# Reshaping a nanobody interface on the phosphatase CheC, one variant at a time

The target was the CheY-P-specific phosphatase CheC from a member of the Cytophagales, a protein of the bacterial chemotaxis system. The binder was a nanobody of 122 residues.

Target sequence: MIADLNDSEMKVATKLIFDGLSMAKASMEQILQSPVSIEQIDYVNAELETSRFGGANQDVHLIKTELMGELKGTSHLIFSEKEVSKLYEACLPEKIVKDDSKESMIMKLGFLTEIDNMVSAAVITEFSNFLGVEIYGNVPSLKVLKATELNDFIDKESSEFESMIHFKAVLHGKELDICPDFIWVFHNKFVDKIKDLV

Starting binder sequence: QVQLVESGGGLVQAGASLRLSCAASGSIDDNIFGVLGWYRQAPGKQRELVAAILVKFGKINYADSVKGRFTISRDRAKNMVYLQMNSLKPEDTAVYYCNFLYLRGGPVYDSWGQGTQVTVSS

Co-folded model of the target and the binder:
């Protein structure tokens, strides 16, 4: 939660976040070769509804990048099963998409982690430049969860940083009809860096 | 950061062919995740995709306006990217840029060449 920021500090924080999301959007557009828009930025509530994924028992792909260096945090890029299928069809050769082999599955899951890797790295690079700090993303990890488990999973990860979930955004790919959720959780040291810039 | 240099532009008549080349200063290994391709910008217009390869995974995308006429290809040993442009139209007149958006060691890099002019006379 960005509860300790005054109006001037909040302006800096929202500019930082929007500039980072703009870099993520641009990277995603190049990967997808189609327009992406930033939607539904929520700085207070990052809760996800299971209806978004088609129900509580639906599988969800969550790709996590840990922020390392002078600041700590995590990013989460979240796709429904339908969105994963749309991404494979749009972005991978048809031969790979139709193949059910172990080798093709490794490529498919690897592709999802590379999307998160680039999108998260674009944000981290912008944060590093904006704040004047050395930070980088760790190797992404992919987890398949039930939709009903998502909020508890993210909350459990957040408690390790004495931090609050700071924002959720949707990266809407209109042509593919996908709306992945992009959730960032920051360590409280981010607040200190924001205050230093005011 | 990989440096990119385009060549092969020029003035041609409608219906002609041209082949653009892009030399990369370093190896573009197929294990590097990125988007490698050609963009163009006509006077007074925004830069637009022409053709791109999703490196590592192999998908090739073309703009609708060039499908069936243009072909992107690579020579991996020479670190070259090519754009074969057939059946050229006056509407293809633009500066053509080679671009590589990629990950290396954490940071994202977005490398652009200086561009090469293609002019198609009617």
């Amino acid at each position: 939660m960005i509860a300790d920021l005054n109006d001037s500090e909040m302006k800096v924080a929202t500019k930082l976040i929007f500039d980072g999301l703009s870099m993520a959007k641009a990277s995603m557009e190049q990967i997808l070769q189609s327009p992406v828009s930033i939607e539904q930025i929520d700085y207070v509530n990052a809760e996800l509804e299971t209806s978004r994924f088609g129900g509580a028992n639906q599988d969800v792909h969550l790709i996590k990048t840990e922020l390392m260096g002078e600041l700590k945090g995590t990013s989460h890029l979240i796709f429904s099963e339908k969105e994963v299928s749309k991404l494979y069809e749009a972005c991978l050769p048809e031969k790979i998409v139709k193949d059910d082999s172990k080798e093709s599955m490794i490529m498919k899951l690897g592709f999802l982690t590379e999307i998160d890797n680039m999108v998260s790295a674009a944000v981290i690079t912008e944060f590093s430049n904006f704040l004047g700090v050395e930070i980088y993303g760790n190797v992404p990890s992919l987890k398949v969860l039930k939709a009903t488990e998502l909020n508890d999973f993210i909350d459990k990860e957040s408690s390790e940083f004495e931090s609050m979930i700071h924002f959720k955004a949707v990266l809407h790919g209109k042509e593919l009809d996908i709306c992945p959720d992009f959730i960032w959780v920051f360590h409280n040291k981010f607040v200190d860096k924001i205050k230093d810039l005011v | 950061q990989v440096q990119l240099v385009e060549s092969g532009g020029g003035l041609v008549q409608a219906g002609a062919s041209l082949r653009l080349s892009c030399a990369a200063s370093g190896s573009i290994d197929d294990n590097i995740f990125g988007v490698l391709g050609w963009y163009r910008q006509a006077p007074g217009k925004q830069r637009e995709l022409v053709a791109a390869i999703l490196v590592k995974f192999g998908k090739i995308n073309y703009a609708d306006s060039v499908k069936g006429r243009f072909t992107i290809s690579r020579d991996r040993a020479k670190n070259m990217v090519y754009l074969q442009m057939n059946s050229l139209k006056p509407e293809d007149t633009a500066v053509y840029y080679c671009n590589f958006l990629y990950l290396r060691g954490g940071p994202v890099y977005d490398s652009w060449g200086q561009g090469t002019q293609v002019t198609v006379s009617s």

Residues are numbered sequentially along each chain, not by an antibody numbering scheme. Every structure, contact and outcome described here was computed by a model rather than measured in a laboratory.

The site on the target was mostly helical. Its nonpolar surface included I31, M107, F111, M118, A121 and A122, with L92 and P93 on a neighboring loop. Polar groups were mixed in, notably Q30, N117 and the acidic E114. In the starting model, the binder's F33 (CDR1) lay against I31, F111, E114 and M118, while V35 touched Q30 and I31. From CDR2, F57 packed against L92, M107, G110, F111 and E114, K56 formed a salt bridge with E114, and K59 reached C91, L92 and the backbone of A90. From CDR3, L101 covered S27, Q30 and M118, L103 met N117 and M118, and V108 met M118, A121 and A122. Each variant below was compared with the template, meaning the best design up to that point.

1. Binding-wise, the P107V variant was predicted to be improved over the starting design. P107, in CDR3, had only grazed the target's T125, and V107 did the same. Elsewhere, the binder's K59 gained packing against P93 but lost its hydrogen bond to the backbone of A90, and L54 lost C91. These mixed changes do not explain the gain. P107V was carried into the template.

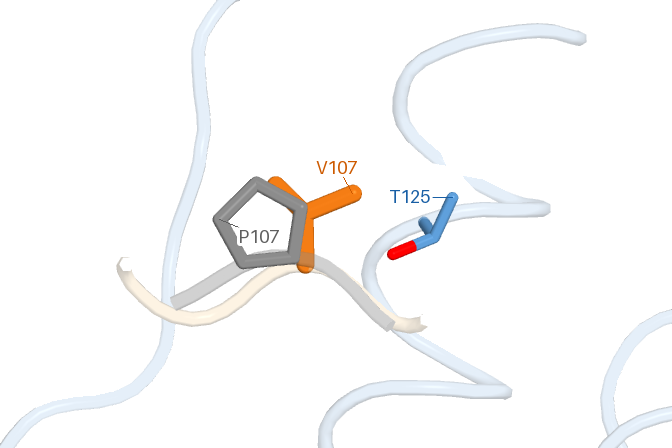
Close-up of P107V, with the old side chain in gray, the new one in orange and the target's T125 in blue. Throughout, dashed lines are the polar contacts of just the one model drawn; the text goes by what most predictions agree on, which may be fewer bonds.

2. For the F33Y variant, the predicted affinity flag pointed down, and by a large margin. In the template, F33 in CDR1 packed against the target's I31, F111, E114 and M118. With Y33 the model no longer settled on a reliable placement, so no new contacts could be read. Tyrosine keeps the aromatic ring but adds a polar hydroxyl, which was perhaps unwelcome in these largely nonpolar surroundings. The template kept F33.

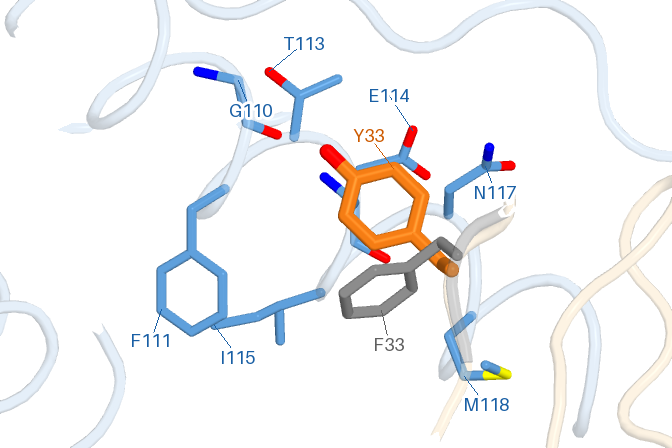
Close-up of F33Y laid onto the earlier design's pose, with target residues including F111, E114 and M118.

3. Once V35W and K59V were both in the sequence, affinity was predicted to be far lower. V35 (CDR1) had packed against Q30 of the target, and K59 (CDR2) against C91, L92 and P93. Neither replacement could be assigned dependable contacts, because the predicted pose was lost. One mutation added aromatic bulk and the other removed a long, charged side chain. Since they were made together, the damage cannot be assigned to either. The template was unchanged.

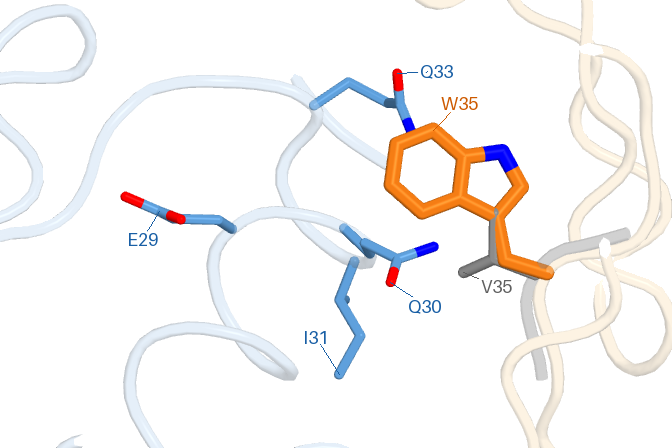
Close-up of V35W laid onto the earlier design's pose, with target residues E29, Q30, I31 and Q33.

4. The V35D mutant was predicted to bind the target far less avidly than the template. Here position 35 was tested alone. The small, nonpolar V35 had rested against the target's Q30, and the model found no trustworthy pose with D35 in its place. A likely reason is that the mutation put a negative charge where an uncharged side chain had fitted. V35 stayed in the template.

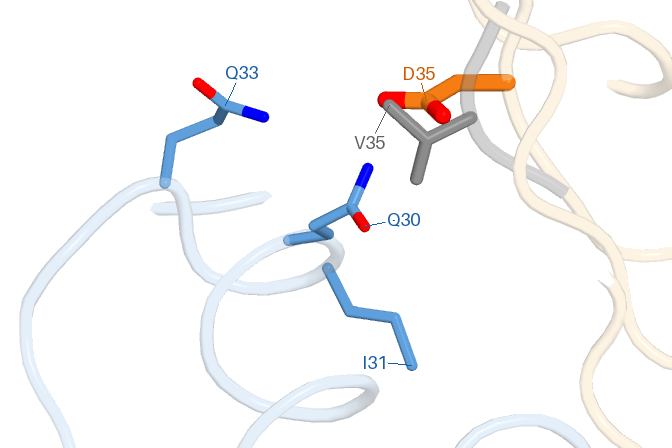
Close-up of V35D laid onto the earlier design's pose, with target residues Q30, I31 and Q33.

5. Binding-wise, the L103G variant was predicted to be severely impaired. L103, in CDR3, had packed against N117 and M118 of the target, whereas G103 only brushed M118. In CDR2, K59 recovered its hydrogen bond to the backbone of A90 but lost its packing on L92 and P93, and F57 lost G110. Glycine has no side chain to fill the space leucine had occupied, which probably contributed to the loss. L103 was retained.

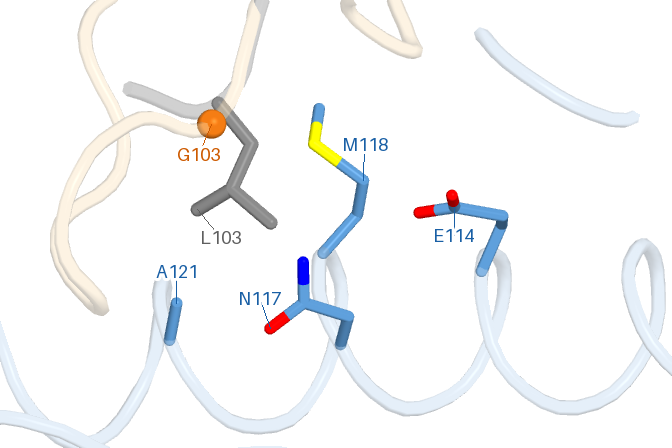
Close-up of L103G, with target residues E114, N117, M118 and A121.

6. For the F57N variant, the predicted affinity flag was again down, by a large margin. F57 had been the broadest nonpolar contact from CDR2, lying against the target's L92, M107, G110, F111 and E114. With N57, no dependable pose remained. Asparagine is smaller and polar, so it was probably a poor substitute for an aromatic ring on this surface. The template kept F57.

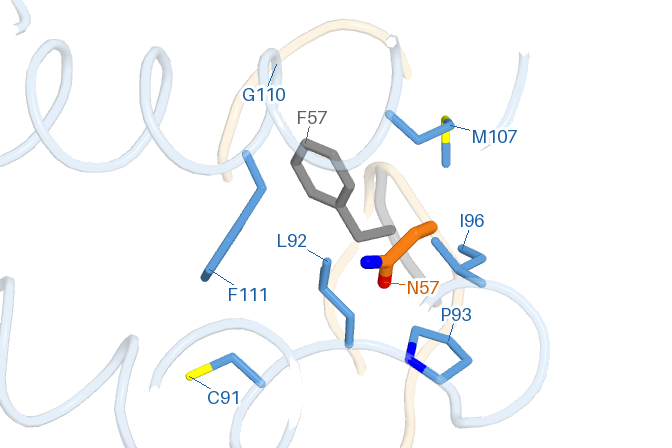
Close-up of F57N laid onto the earlier design's pose, with target residues including L92, M107 and F111.

7. Once L103F and V108L were in the sequence together, affinity was predicted to be far lower. Both positions lie in CDR3: L103 had packed against N117 and M118, and V108 against M118, A121 and A122. The model lost its confident placement of the binder, so neither new side chain had contacts to interpret. Both mutations kept the nonpolar character but added size, which may have been too much for this part of the site. The pair does not show which mutation mattered more, and neither was kept.

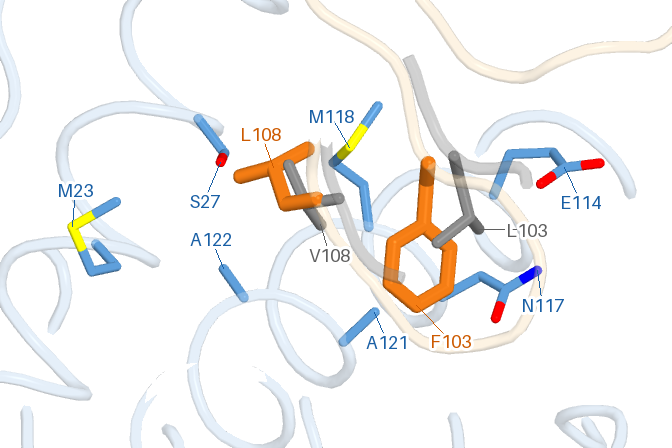
Close-up of L103F and V108L laid onto the earlier design's pose, with target residues including N117, M118, A121 and A122.

8. The L103E mutant was predicted to bind the target less avidly than the template. Yet E103 still packed against N117 and M118 and added a hydrogen bond to N117. Other gains included a backbone hydrogen bond from V108 to T125 and one between the backbones of G106 and the target's G137, while K59 lost L92 and P93. A plausible cost was the placing of a charged group against the nonpolar M118. L103 stayed.

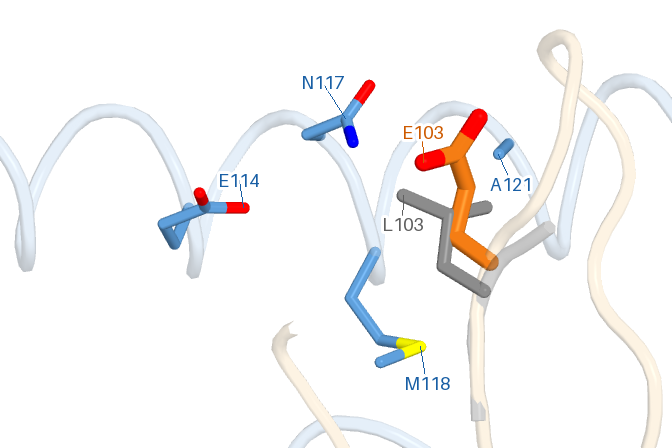
Close-up of L103E, with target residues E114, N117, M118 and A121.

9. Binding-wise, the variant carrying V35T and L101K was predicted to be improved. T35 kept the packing of V35 on the target's Q30 and added a hydrogen bond to it. In CDR3, K101 packed against Q30 as L101 had done. K59 lost its contact with P93. More polar side chains probably suited the polar Q30, but the pair does not reveal how much each mutation contributed. Both joined P107V in the template.

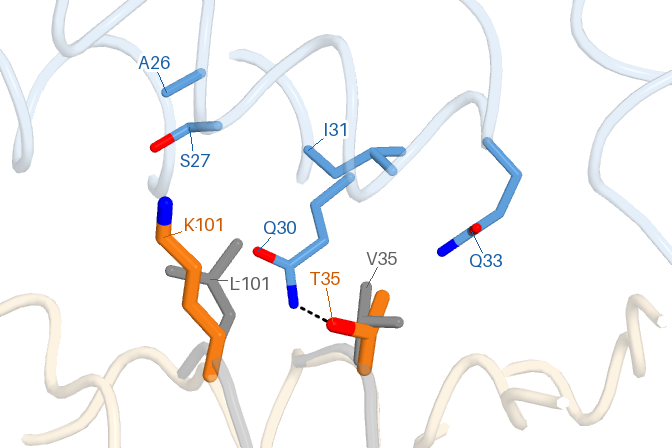
Close-up of V35T and L101K, with target residues A26, S27, Q30, I31 and Q33.

10. For the G58D variant, the predicted affinity flag was down. G58, in CDR2, had only skimmed P93 of the target, and D58 made no steady contact at all. Its neighbors shifted: F57 gained P93 but lost E114, L54 lost F111, and F33 gained I115. The mutation introduced a charge that found no partner on the target, a possible reason for the decline. G58 was kept.

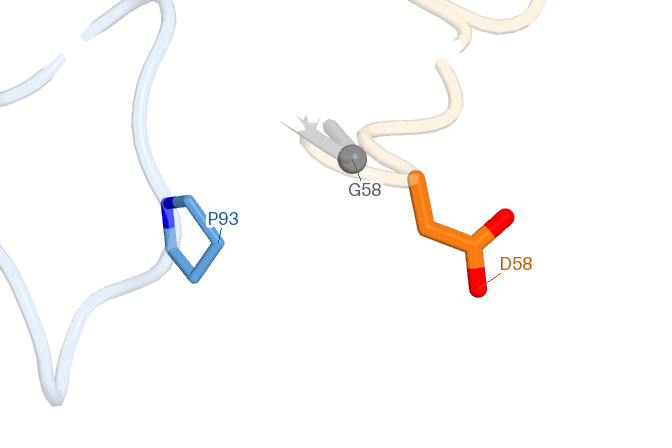
Close-up of G58D, with target residue P93.

11. Once K59H and G106E were in the sequence, affinity was predicted to be far lower. The binder also adopted a different pose. K59 had packed against C91 and L92, whereas H59 formed a hydrogen bond to the backbone of P140. In CDR3, G106 had lain near A121, and E106 now came close only to P93. With two mutations and a moved binder, the loss cannot be traced to one side chain. The template was unchanged.

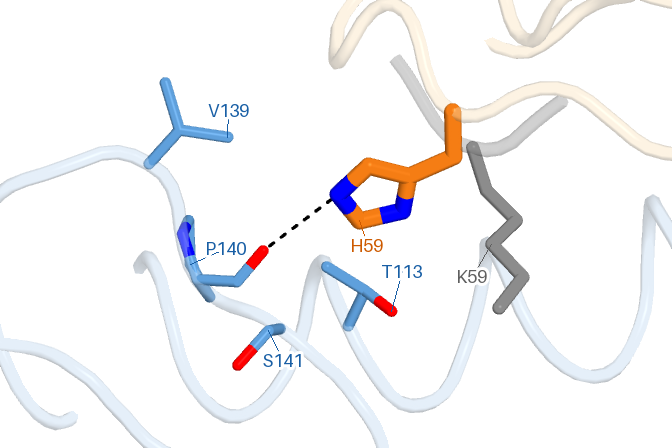
Close-up of K59H with the old binder laid onto the new pose, and target residues T113, V139, P140 and S141.

12. The F57Y mutant was predicted to bind the target about as well as the template. Y57 still packed against L92, M107 and F111 and gained a hydrogen bond to the backbone of F111, but it lost its packing on G110 and E114. K59 regained P93. The aromatic ring was preserved, and the new polar contact may have roughly offset the lost packing. With no predicted advantage, F57Y was not carried forward.

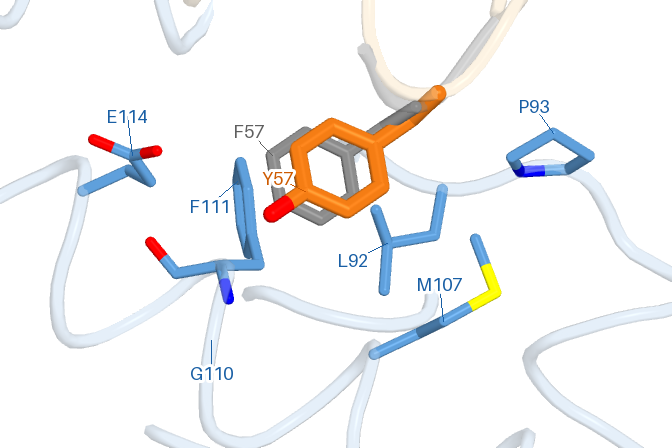
Close-up of F57Y, with target residues including L92, M107, F111 and E114.

13. Binding-wise, the Y102Q variant was predicted to be severely impaired. Y102, in CDR3, had made only glancing contact with M118 of the target, yet with Q102 no reliable pose was found. So slight a contact does not explain so large a loss. The aromatic ring may have served the binder's own loop, but the contacts cannot confirm that. Y102 was retained.

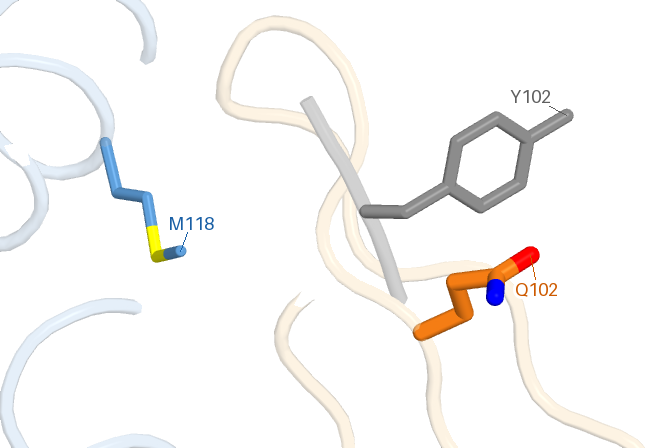
Close-up of Y102Q, with target residue M118.

14. For the L103V variant, the predicted affinity flag was up. V103 packed against the same target residues as L103, N117 and M118. Nearby, K101 gained packing and a hydrogen bond to S27, and the backbones of G106 and the target's G137 formed a hydrogen bond. Valine is nonpolar like leucine but smaller, which possibly let the loop settle more favorably. L103V joined P107V, V35T and L101K in the template.

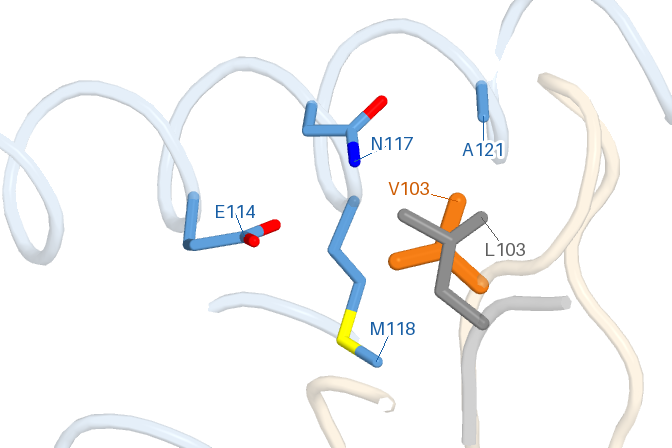
Close-up of L103V, with target residues E114, N117, M118 and A121.

15. Once G105F was in the sequence, affinity was predicted to be lower. G105, in CDR3, had barely reached Y136 and G137 of the target, and F105 came no closer. The large aromatic side chain therefore added bulk without useful packing, though the contacts do not show why binding should weaken. G105 was kept.

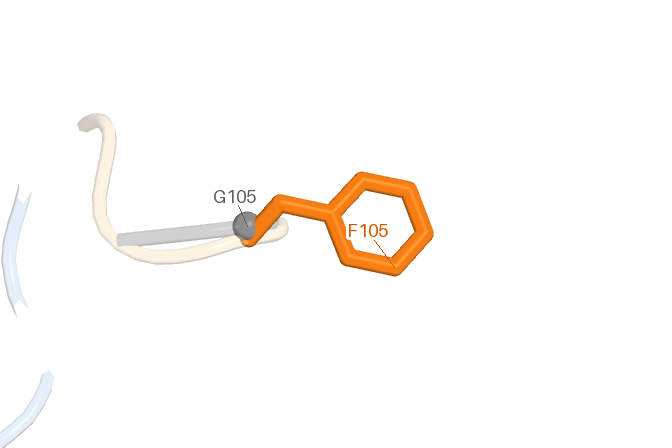
Close-up of G105F, where no target residue lies close enough to be drawn.

The best design overall was therefore the L103V variant from trial 14, which carried V35T, L101K, L103V and P107V. It was predicted to bind far better than the starting design.

Final binder sequence: QVQLVESGGGLVQAGASLRLSCAASGSIDDNIFGTLGWYRQAPGKQRELVAAILVKFGKINYADSVKGRFTISRDRAKNMVYLQMNSLKPEDTAVYYCNFKYVRGGVVYDSWGQGTQVTVSS

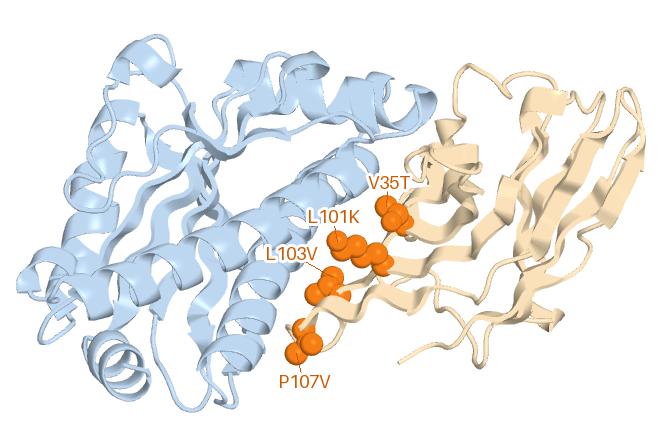
The whole final complex, with the target in pale blue, the binder in pale orange and the side chains that differ from the start as orange spheres.

What this target wants from a binder, as far as the predictions go, is a nonpolar core with polar contacts around it. F33 and F57 carried much of that core. Position 33 favored phenylalanine over tyrosine, while position 57 accepted either aromatic but not asparagine. Position 103 favored a modest nonpolar side chain: valine did better than leucine, while glycine and glutamate did worse. Phenylalanine there failed only alongside V108L, so its own effect is unknown.

Near Q30 and S27, the predictions favored T35 and K101, though these were introduced together. K56, which was never varied, paired with the acidic E114. K59 packed on the C91, L92 and P93 stretch; both of its replacements fared badly, but always with a second mutation. V107 was favored over proline, and Y102 seemed important for reasons the contacts do not show.

The predictions advise against aspartate at 35 or 58 and glutamate at 103. They also favor leaving G58 and G105 as glycines, since the one replacement tried at each was predicted to weaken binding.